# Antibody substitutions against a Bacillaceae threonine dehydratase

The target is threonine dehydratase from Bacillaceae, possibly a single domain of it.

Target: MEYLLKSKSSAIPCLIEADPGSNLYMIRSADTSGQGFNTKEELIQWVEENWNPEDFEDPEELKQAIRRISAD

Starting antibody Fv, with heavy and light chains each numbered sequentially: VH: QVQLVESGGGLVKPGGSLRLSCVSSGFTVSNYNLSWVRQAPGGGLEWVANIQAGTGDKYYVDSVKGRFTSSRDNTKNSLFLQLNSLRAEDTGIYYCTRKGPKNDNWGQGTLVTVSS VL: DVVLTQSPLSLPVILGQPASISCRSSQSLVRTEDSTLLNWFQQRPGQSPRRLIYKVSNRASGVPERFSGSGSGTDFTLEISRVEAEDVGIYYCMQTNLRPYTFGQGTKVEIK

All structures and binding effects here come from computation, not measurement.

## Serine in place of heavy Lys102

Heavy Lys102, in CDR-H3, forms a salt bridge with target Glu42. Which better describes the serine variant: a stronger predicted binder than the incumbent (so far, the starting design), or a weaker one?

Neither; it is predicted to bind about equally, and the incumbent stays. Serine gives up the bridge and only grazes target Gln45, so that charge pair probably contributes little.

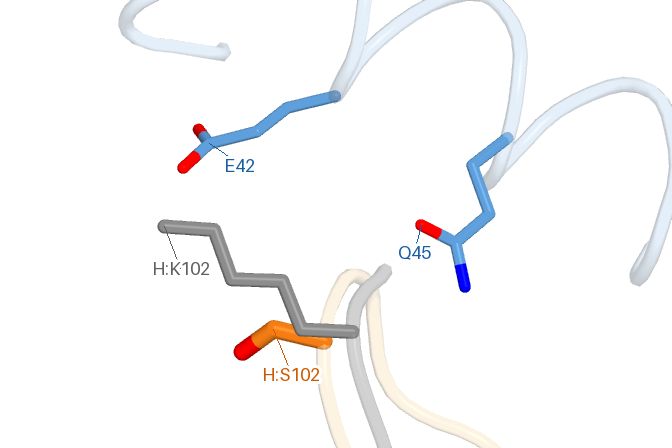
Serine in place of heavy Lys102 near target Glu42 and Gln45, with the old side chain gray, the new one orange and target residues blue. Throughout, dashed lines are the polar contacts of just the one model drawn; only those that persist from model to model count as bonds in the text.

## Histidine in place of heavy Tyr32, serine in place of light Tyr54, alanine in place of light Lys55

Heavy Tyr32 touches target Gln35 and Trp46, light Tyr54 rests against target Gln45, and light Lys55 pairs with target Glu48. Does this variant retain, exceed, or fall short of the incumbent's predicted binding?

It falls short, and no reliable pose emerges. Losing two tyrosines and a positive charge may remove too much support, though their shares cannot be separated.

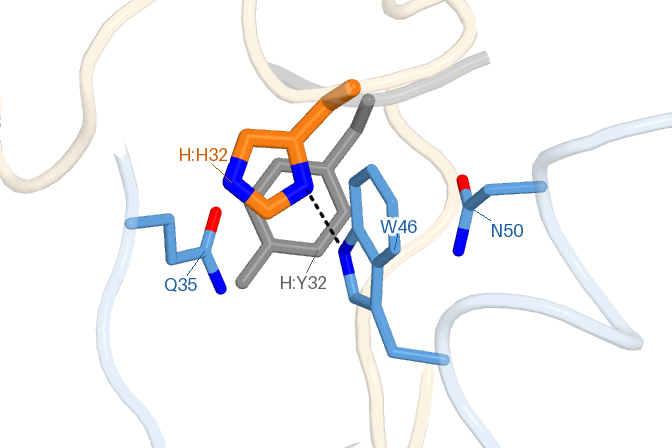
Histidine in place of heavy Tyr32, with target Gln35, Trp46 and Asn50.

## Asparagine in place of heavy Asp57, threonine in place of heavy Pro101, asparagine in place of light Arg31

Heavy Asp57 hydrogen-bonds to target Ser9, heavy Pro101 meets target Glu42 and Gln45, and light Arg31 leans on target Pro53. How should the variant rank against the incumbent in predicted binding?

Below it. Its placement on the target is uncertain, so contacts offer no explanation. Proline restricts the backbone, and removing it may loosen CDR-H3.

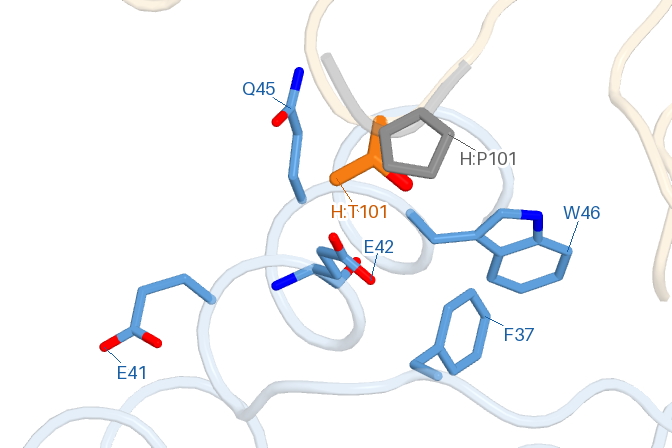
Threonine in place of heavy Pro101, laid onto the earlier design's pose near target Glu42, Gln45 and Trp46.

## Leucine in place of light Asn97

Light Asn97, in CDR-L3, only brushes target Asn52. Is leucine likely to make the binder stickier?

No, likely less sticky, and the incumbent stays. The variant has no dependable pose, and so faint an original contact does not explain the loss.

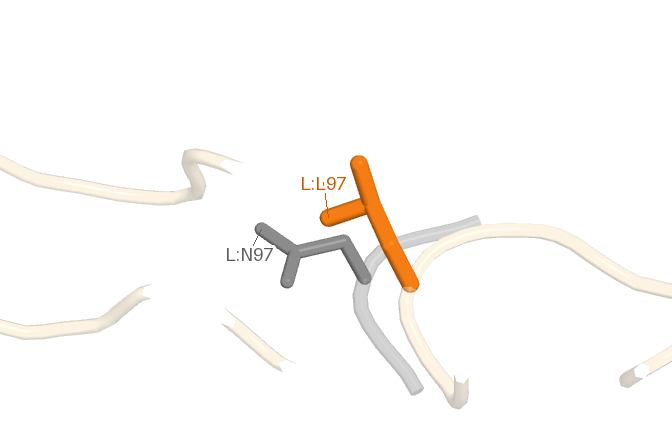
Leucine in place of light Asn97, with no target residue close enough to draw.

## Tyrosine in place of light Arg31, methionine in place of light Leu37, leucine in place of light Asn97

In CDR-L1, light Arg31 touches target Pro53 and light Leu37 grazes target Glu48. Light Asn97 skims target Asn52. Is this variant a stronger predicted binder than the incumbent, or a weaker one?

A far stronger one, and it becomes the incumbent. Light Tyr31 lies against target Glu48, Pro53, Lys63 and Ile66 and hydrogen-bonds to the backbone of target Trp51. Light Met37 settles against target Glu48, and light Glu33 gains a salt bridge to target Arg67, although heavy Tyr32 and Tyr59 lose hydrogen bonds.

A ring with a hydroxyl plausibly suits this patch of nonpolar surface and exposed backbone. Light Leu97 remains marginal and hurt on its own, so the gain probably comes from CDR-L1 or from the combination.

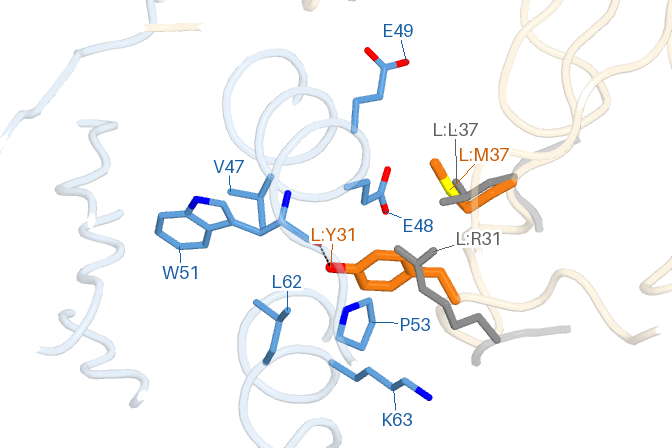
Tyrosine in place of light Arg31 and methionine in place of light Leu37, near target Glu48, Trp51, Pro53 and Lys63.

## Glutamate in place of heavy Pro101, glycine in place of light Thr32, tryptophan in place of light Tyr54

Heavy Pro101 contacts target Glu42 and Gln45, light Thr32 touches target Lys63, and light Tyr54, in the framework, meets target Gln45. Does the variant retain, exceed, or fall short of the incumbent's predicted binding?

It falls far short, with no trustworthy pose. Glutamate may be repelled by the acidic target helix, glycine may slacken CDR-L1, and tryptophan may be too bulky; none is tested alone.

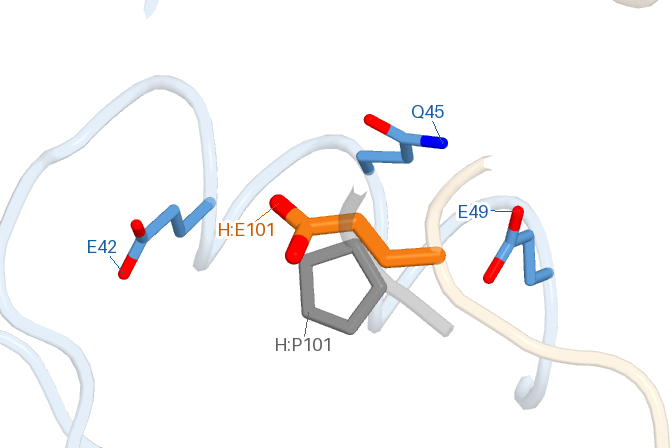
Glutamate in place of heavy Pro101, with target Glu42, Gln45 and Glu49.

## Leucine in place of heavy Asn33, threonine in place of light Lys55, alanine in place of light Leu98

Heavy Asn33, in CDR-H1, hydrogen-bonds to target Asn50 through both backbone and side chain. Light Lys55 pairs with target Glu48, and light Leu98 brushes target Glu54. Where should this variant rank in predicted binding?

Far below the incumbent, and its pose is unresolved. Leucine's side chain cannot hydrogen-bond and threonine cannot form a salt bridge, so the loss of either polar link could be responsible.

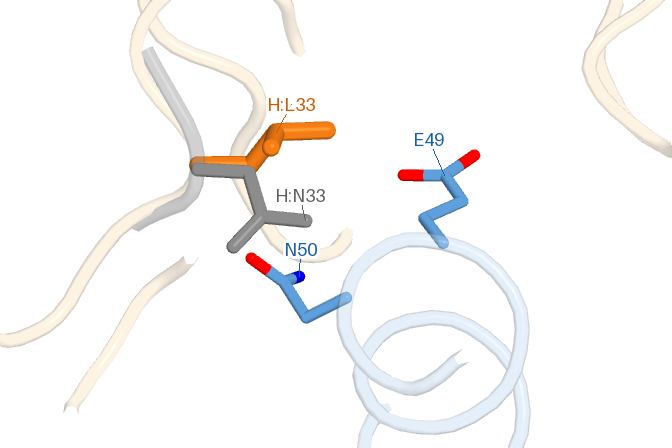
Leucine in place of heavy Asn33, with target Glu49 and Asn50.

## Serine in place of heavy Gly54, threonine in place of heavy Pro101, isoleucine in place of light Tyr31

Heavy Gly54 skims target Ser29, Asp31 and Ser33, and heavy Pro101 meets target Glu42 and Gln45. Light Tyr31 covers the patch around target Pro53. Are these substitutions likely to make the binder stickier?

No, likely less sticky. Heavy Ser54 gains a backbone hydrogen bond with target Ala30, and heavy Thr101 keeps the one to target Gln45. Light Ile31, however, reaches only target Lys63. Losing the ring's coverage and its hydroxyl may outweigh the gains.

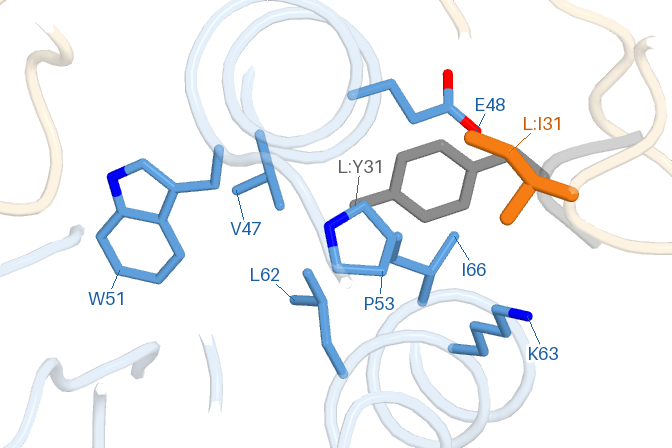
Isoleucine in place of light Tyr31, with target Glu48, Trp51, Pro53, Lys63 and Ile66.

## Asparagine in place of light Glu33, threonine in place of light Ser35, phenylalanine in place of light Tyr54

Light Glu33 forms a salt bridge with target Arg67, light Ser35 hydrogen-bonds to target Glu48, and light Tyr54 lies against target Gln45. Which describes the variant: a stronger predicted binder than the incumbent, or a weaker one?

A much weaker one. Threonine and phenylalanine preserve their predecessors' contacts, while neutral asparagine hardly reaches target Arg67. The broken salt bridge is the likeliest cause, though it is not isolated.

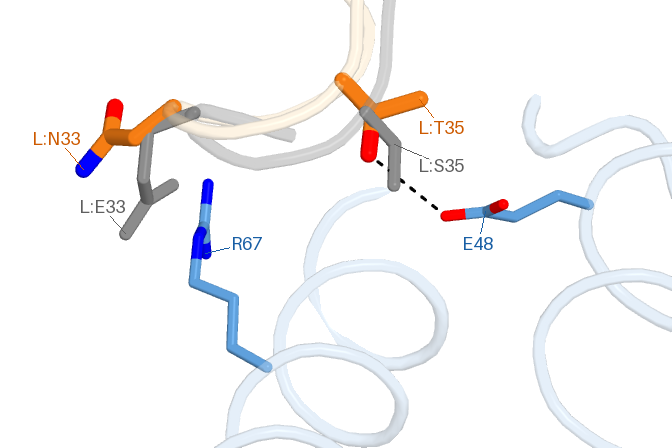
Threonine in place of light Ser35 and asparagine in place of light Glu33, with target Glu48 and Arg67.

## Arginine in place of heavy Lys99, alanine in place of light Ser35, glutamine in place of light Leu98

Heavy Lys99, in CDR-H3, touches target Glu49 without a salt bridge. Light Ser35 hydrogen-bonds to target Glu48, and light Leu98 grazes target Glu54. Does the variant retain, exceed, or fall short of the incumbent's predicted binding?

It exceeds it, and all three substitutions carry forward. Heavy Arg99 forms a salt bridge with target Glu49 and a hydrogen bond to its backbone. Light Ala35 gives up its hydrogen bond and light Gln98 stays peripheral, so arginine's longer reach and multiple donors probably explain the gain.

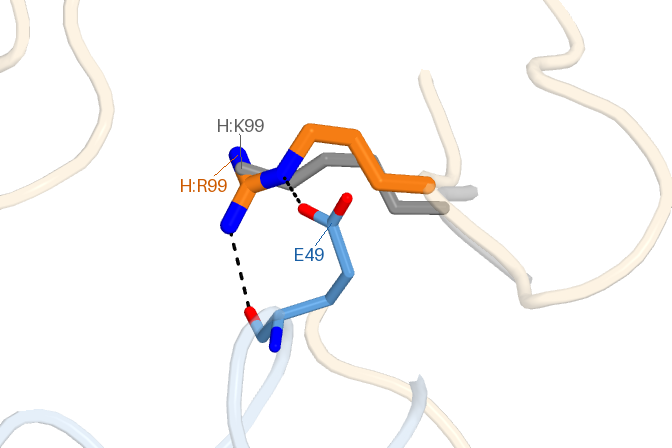
Arginine in place of heavy Lys99, with target Glu49.

## Leucine in place of heavy Pro101, valine in place of light Thr32, tryptophan in place of light Tyr101

Heavy Pro101 now nestles against target Glu42, Gln45 and Trp46. Light Thr32 touches target Lys63 and Arg67, and light Tyr101 hydrogen-bonds to target Asn52. How should the variant rank in predicted binding?

Far below the incumbent. Leucine and valine keep similar neighbors, but tryptophan loses the bond to target Asn52, and heavy Arg99 loses its bond to the target backbone. Greasier side chains seem a poor exchange for well-placed hydrogen bonds.

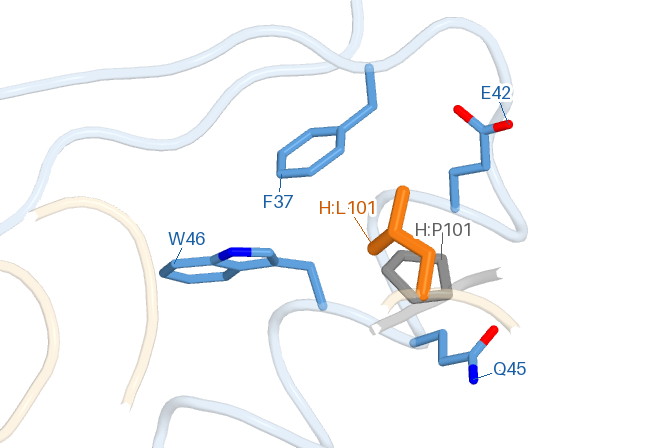
Leucine in place of heavy Pro101, with target Phe37, Glu42, Gln45 and Trp46.

## Histidine in place of heavy Asn33

Heavy Asn33 holds target Asn50 through backbone and side-chain hydrogen bonds. Is histidine likely to make the binder stickier?

No, likely far less sticky. The binder's backbone still bonds to target Asn50, but the side chain's bond to the target backbone disappears. Hydrogen bonds gained elsewhere do not compensate. This single substitution suggests that the site needs asparagine's compact amide, consistent with the earlier leucine variant.

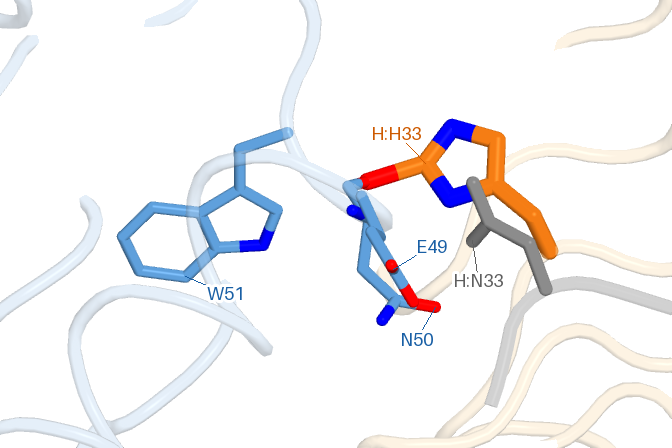
Histidine in place of heavy Asn33, with target Glu49, Asn50 and Trp51.

## Valine in place of light Leu29

Light Leu29, in CDR-L1, makes no lasting contact with the target. Is the valine variant a stronger predicted binder than the incumbent, or a weaker one?

A stronger one, and it becomes the incumbent. Valine also stays off the target, but light Tyr31 now reaches target Leu62, light Thr32 reaches target Ile66, and heavy Pro101 regains its backbone bond to target Gln45. The smaller residue may let CDR-L1 sit more snugly.

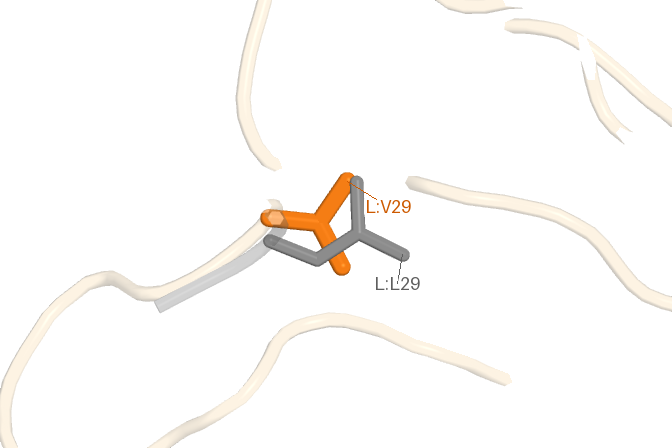
Valine in place of light Leu29, with no target residue close enough to draw.

## Asparagine in place of light Gln98

Light Gln98 brushes target Asn52 and Glu54. Does the shorter amide retain, exceed, or fall short of the incumbent's predicted binding?

It roughly retains it, and the incumbent stays. Asparagine grazes only target Glu54. Light Leu97 gains a backbone bond to target Asn52 while light Tyr101 loses packing there, which looks like an even trade.

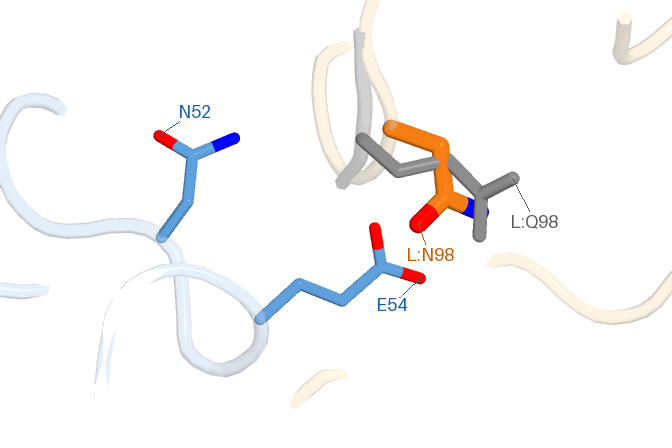
Asparagine in place of light Gln98, with target Asn52 and Glu54.

## Lysine in place of heavy Arg99, phenylalanine in place of light Tyr31, tryptophan in place of light Tyr101

Heavy Arg99 grips target Glu49, light Tyr31 bonds to the backbone of target Trp51, and light Tyr101 bonds to target Asn52. Where should this variant rank in predicted binding?

Below the incumbent. Lysine merely touches target Glu49, phenylalanine packs broadly but lacks the hydroxyl, and tryptophan only skims target Asn52. Each sheds a polar link, so similar charge or shape appears insufficient, though no single loss can be blamed.

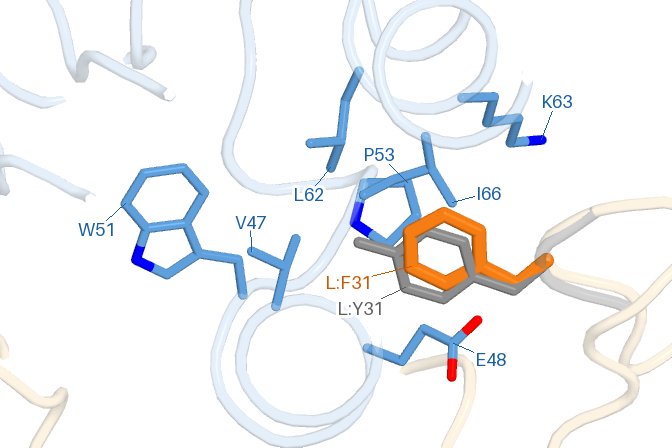
Phenylalanine in place of light Tyr31, with target Trp51, Pro53, Leu62, Lys63 and Ile66.

## Isoleucine in place of light Tyr101

Light Tyr101, in CDR-L3, both lies against and hydrogen-bonds to target Asn52. Is isoleucine likely to make the binder stickier?

No, likely less sticky. Isoleucine makes no sustained target contact, and light Arg99 loses its backbone bond to target Glu54. Together with the tryptophan variants, this suggests that the position needs tyrosine's reach and hydroxyl.

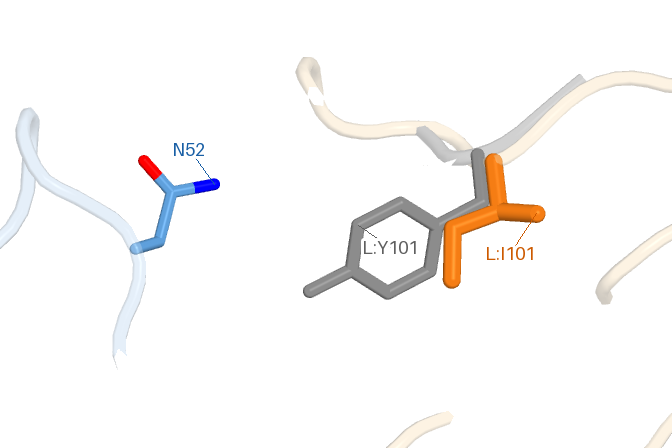
Isoleucine in place of light Tyr101, with target Asn52.

## The resulting design and the target's preferences

The best design is the light Val29 variant, which also carries heavy Arg99 and light Tyr31, Ala35, Met37, Leu97 and Gln98. It is predicted to bind far better than the start, in a confidently modelled pose.

Final sequence: VH: QVQLVESGGGLVKPGGSLRLSCVSSGFTVSNYNLSWVRQAPGGGLEWVANIQAGTGDKYYVDSVKGRFTSSRDNTKNSLFLQLNSLRAEDTGIYYCTRRGPKNDNWGQGTLVTVSS VL: DVVLTQSPLSLPVILGQPASISCRSSQSVVYTEDATMLNWFQQRPGQSPRRLIYKVSNRASGVPERFSGSGSGTDFTLEISRVEAEDVGIYYCMQTLQRPYTFGQGTKVEIK

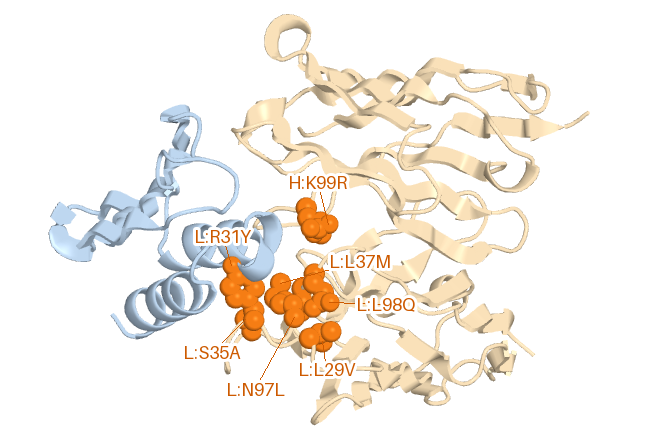
The final complex, with the target pale blue, the binder pale orange and side chains that differ from the start as orange spheres.

The predictions favor precise polar contacts along the target from Glu48 to Asn52. The clearest cases, each tested alone, are asparagine at heavy 33 for target Asn50 and tyrosine at light 101 for target Asn52. Combined substitutions also support tyrosine at light 31 for target Trp51 and Pro53, and complementary charges: heavy Arg99 for target Glu49, light Lys55 for target Glu48, and light Glu33 for target Arg67. Behind the interface, valine is preferred to leucine at light 29.

Heavy 102 and light 98 appear tolerant. The predictions discourage trading the key hydrogen bonds for hydrophobic bulk or neutralizing those charge pairs. They also favor keeping heavy Pro101 and light Tyr54 beside target Gln45, although these are only ever replaced alongside other residues.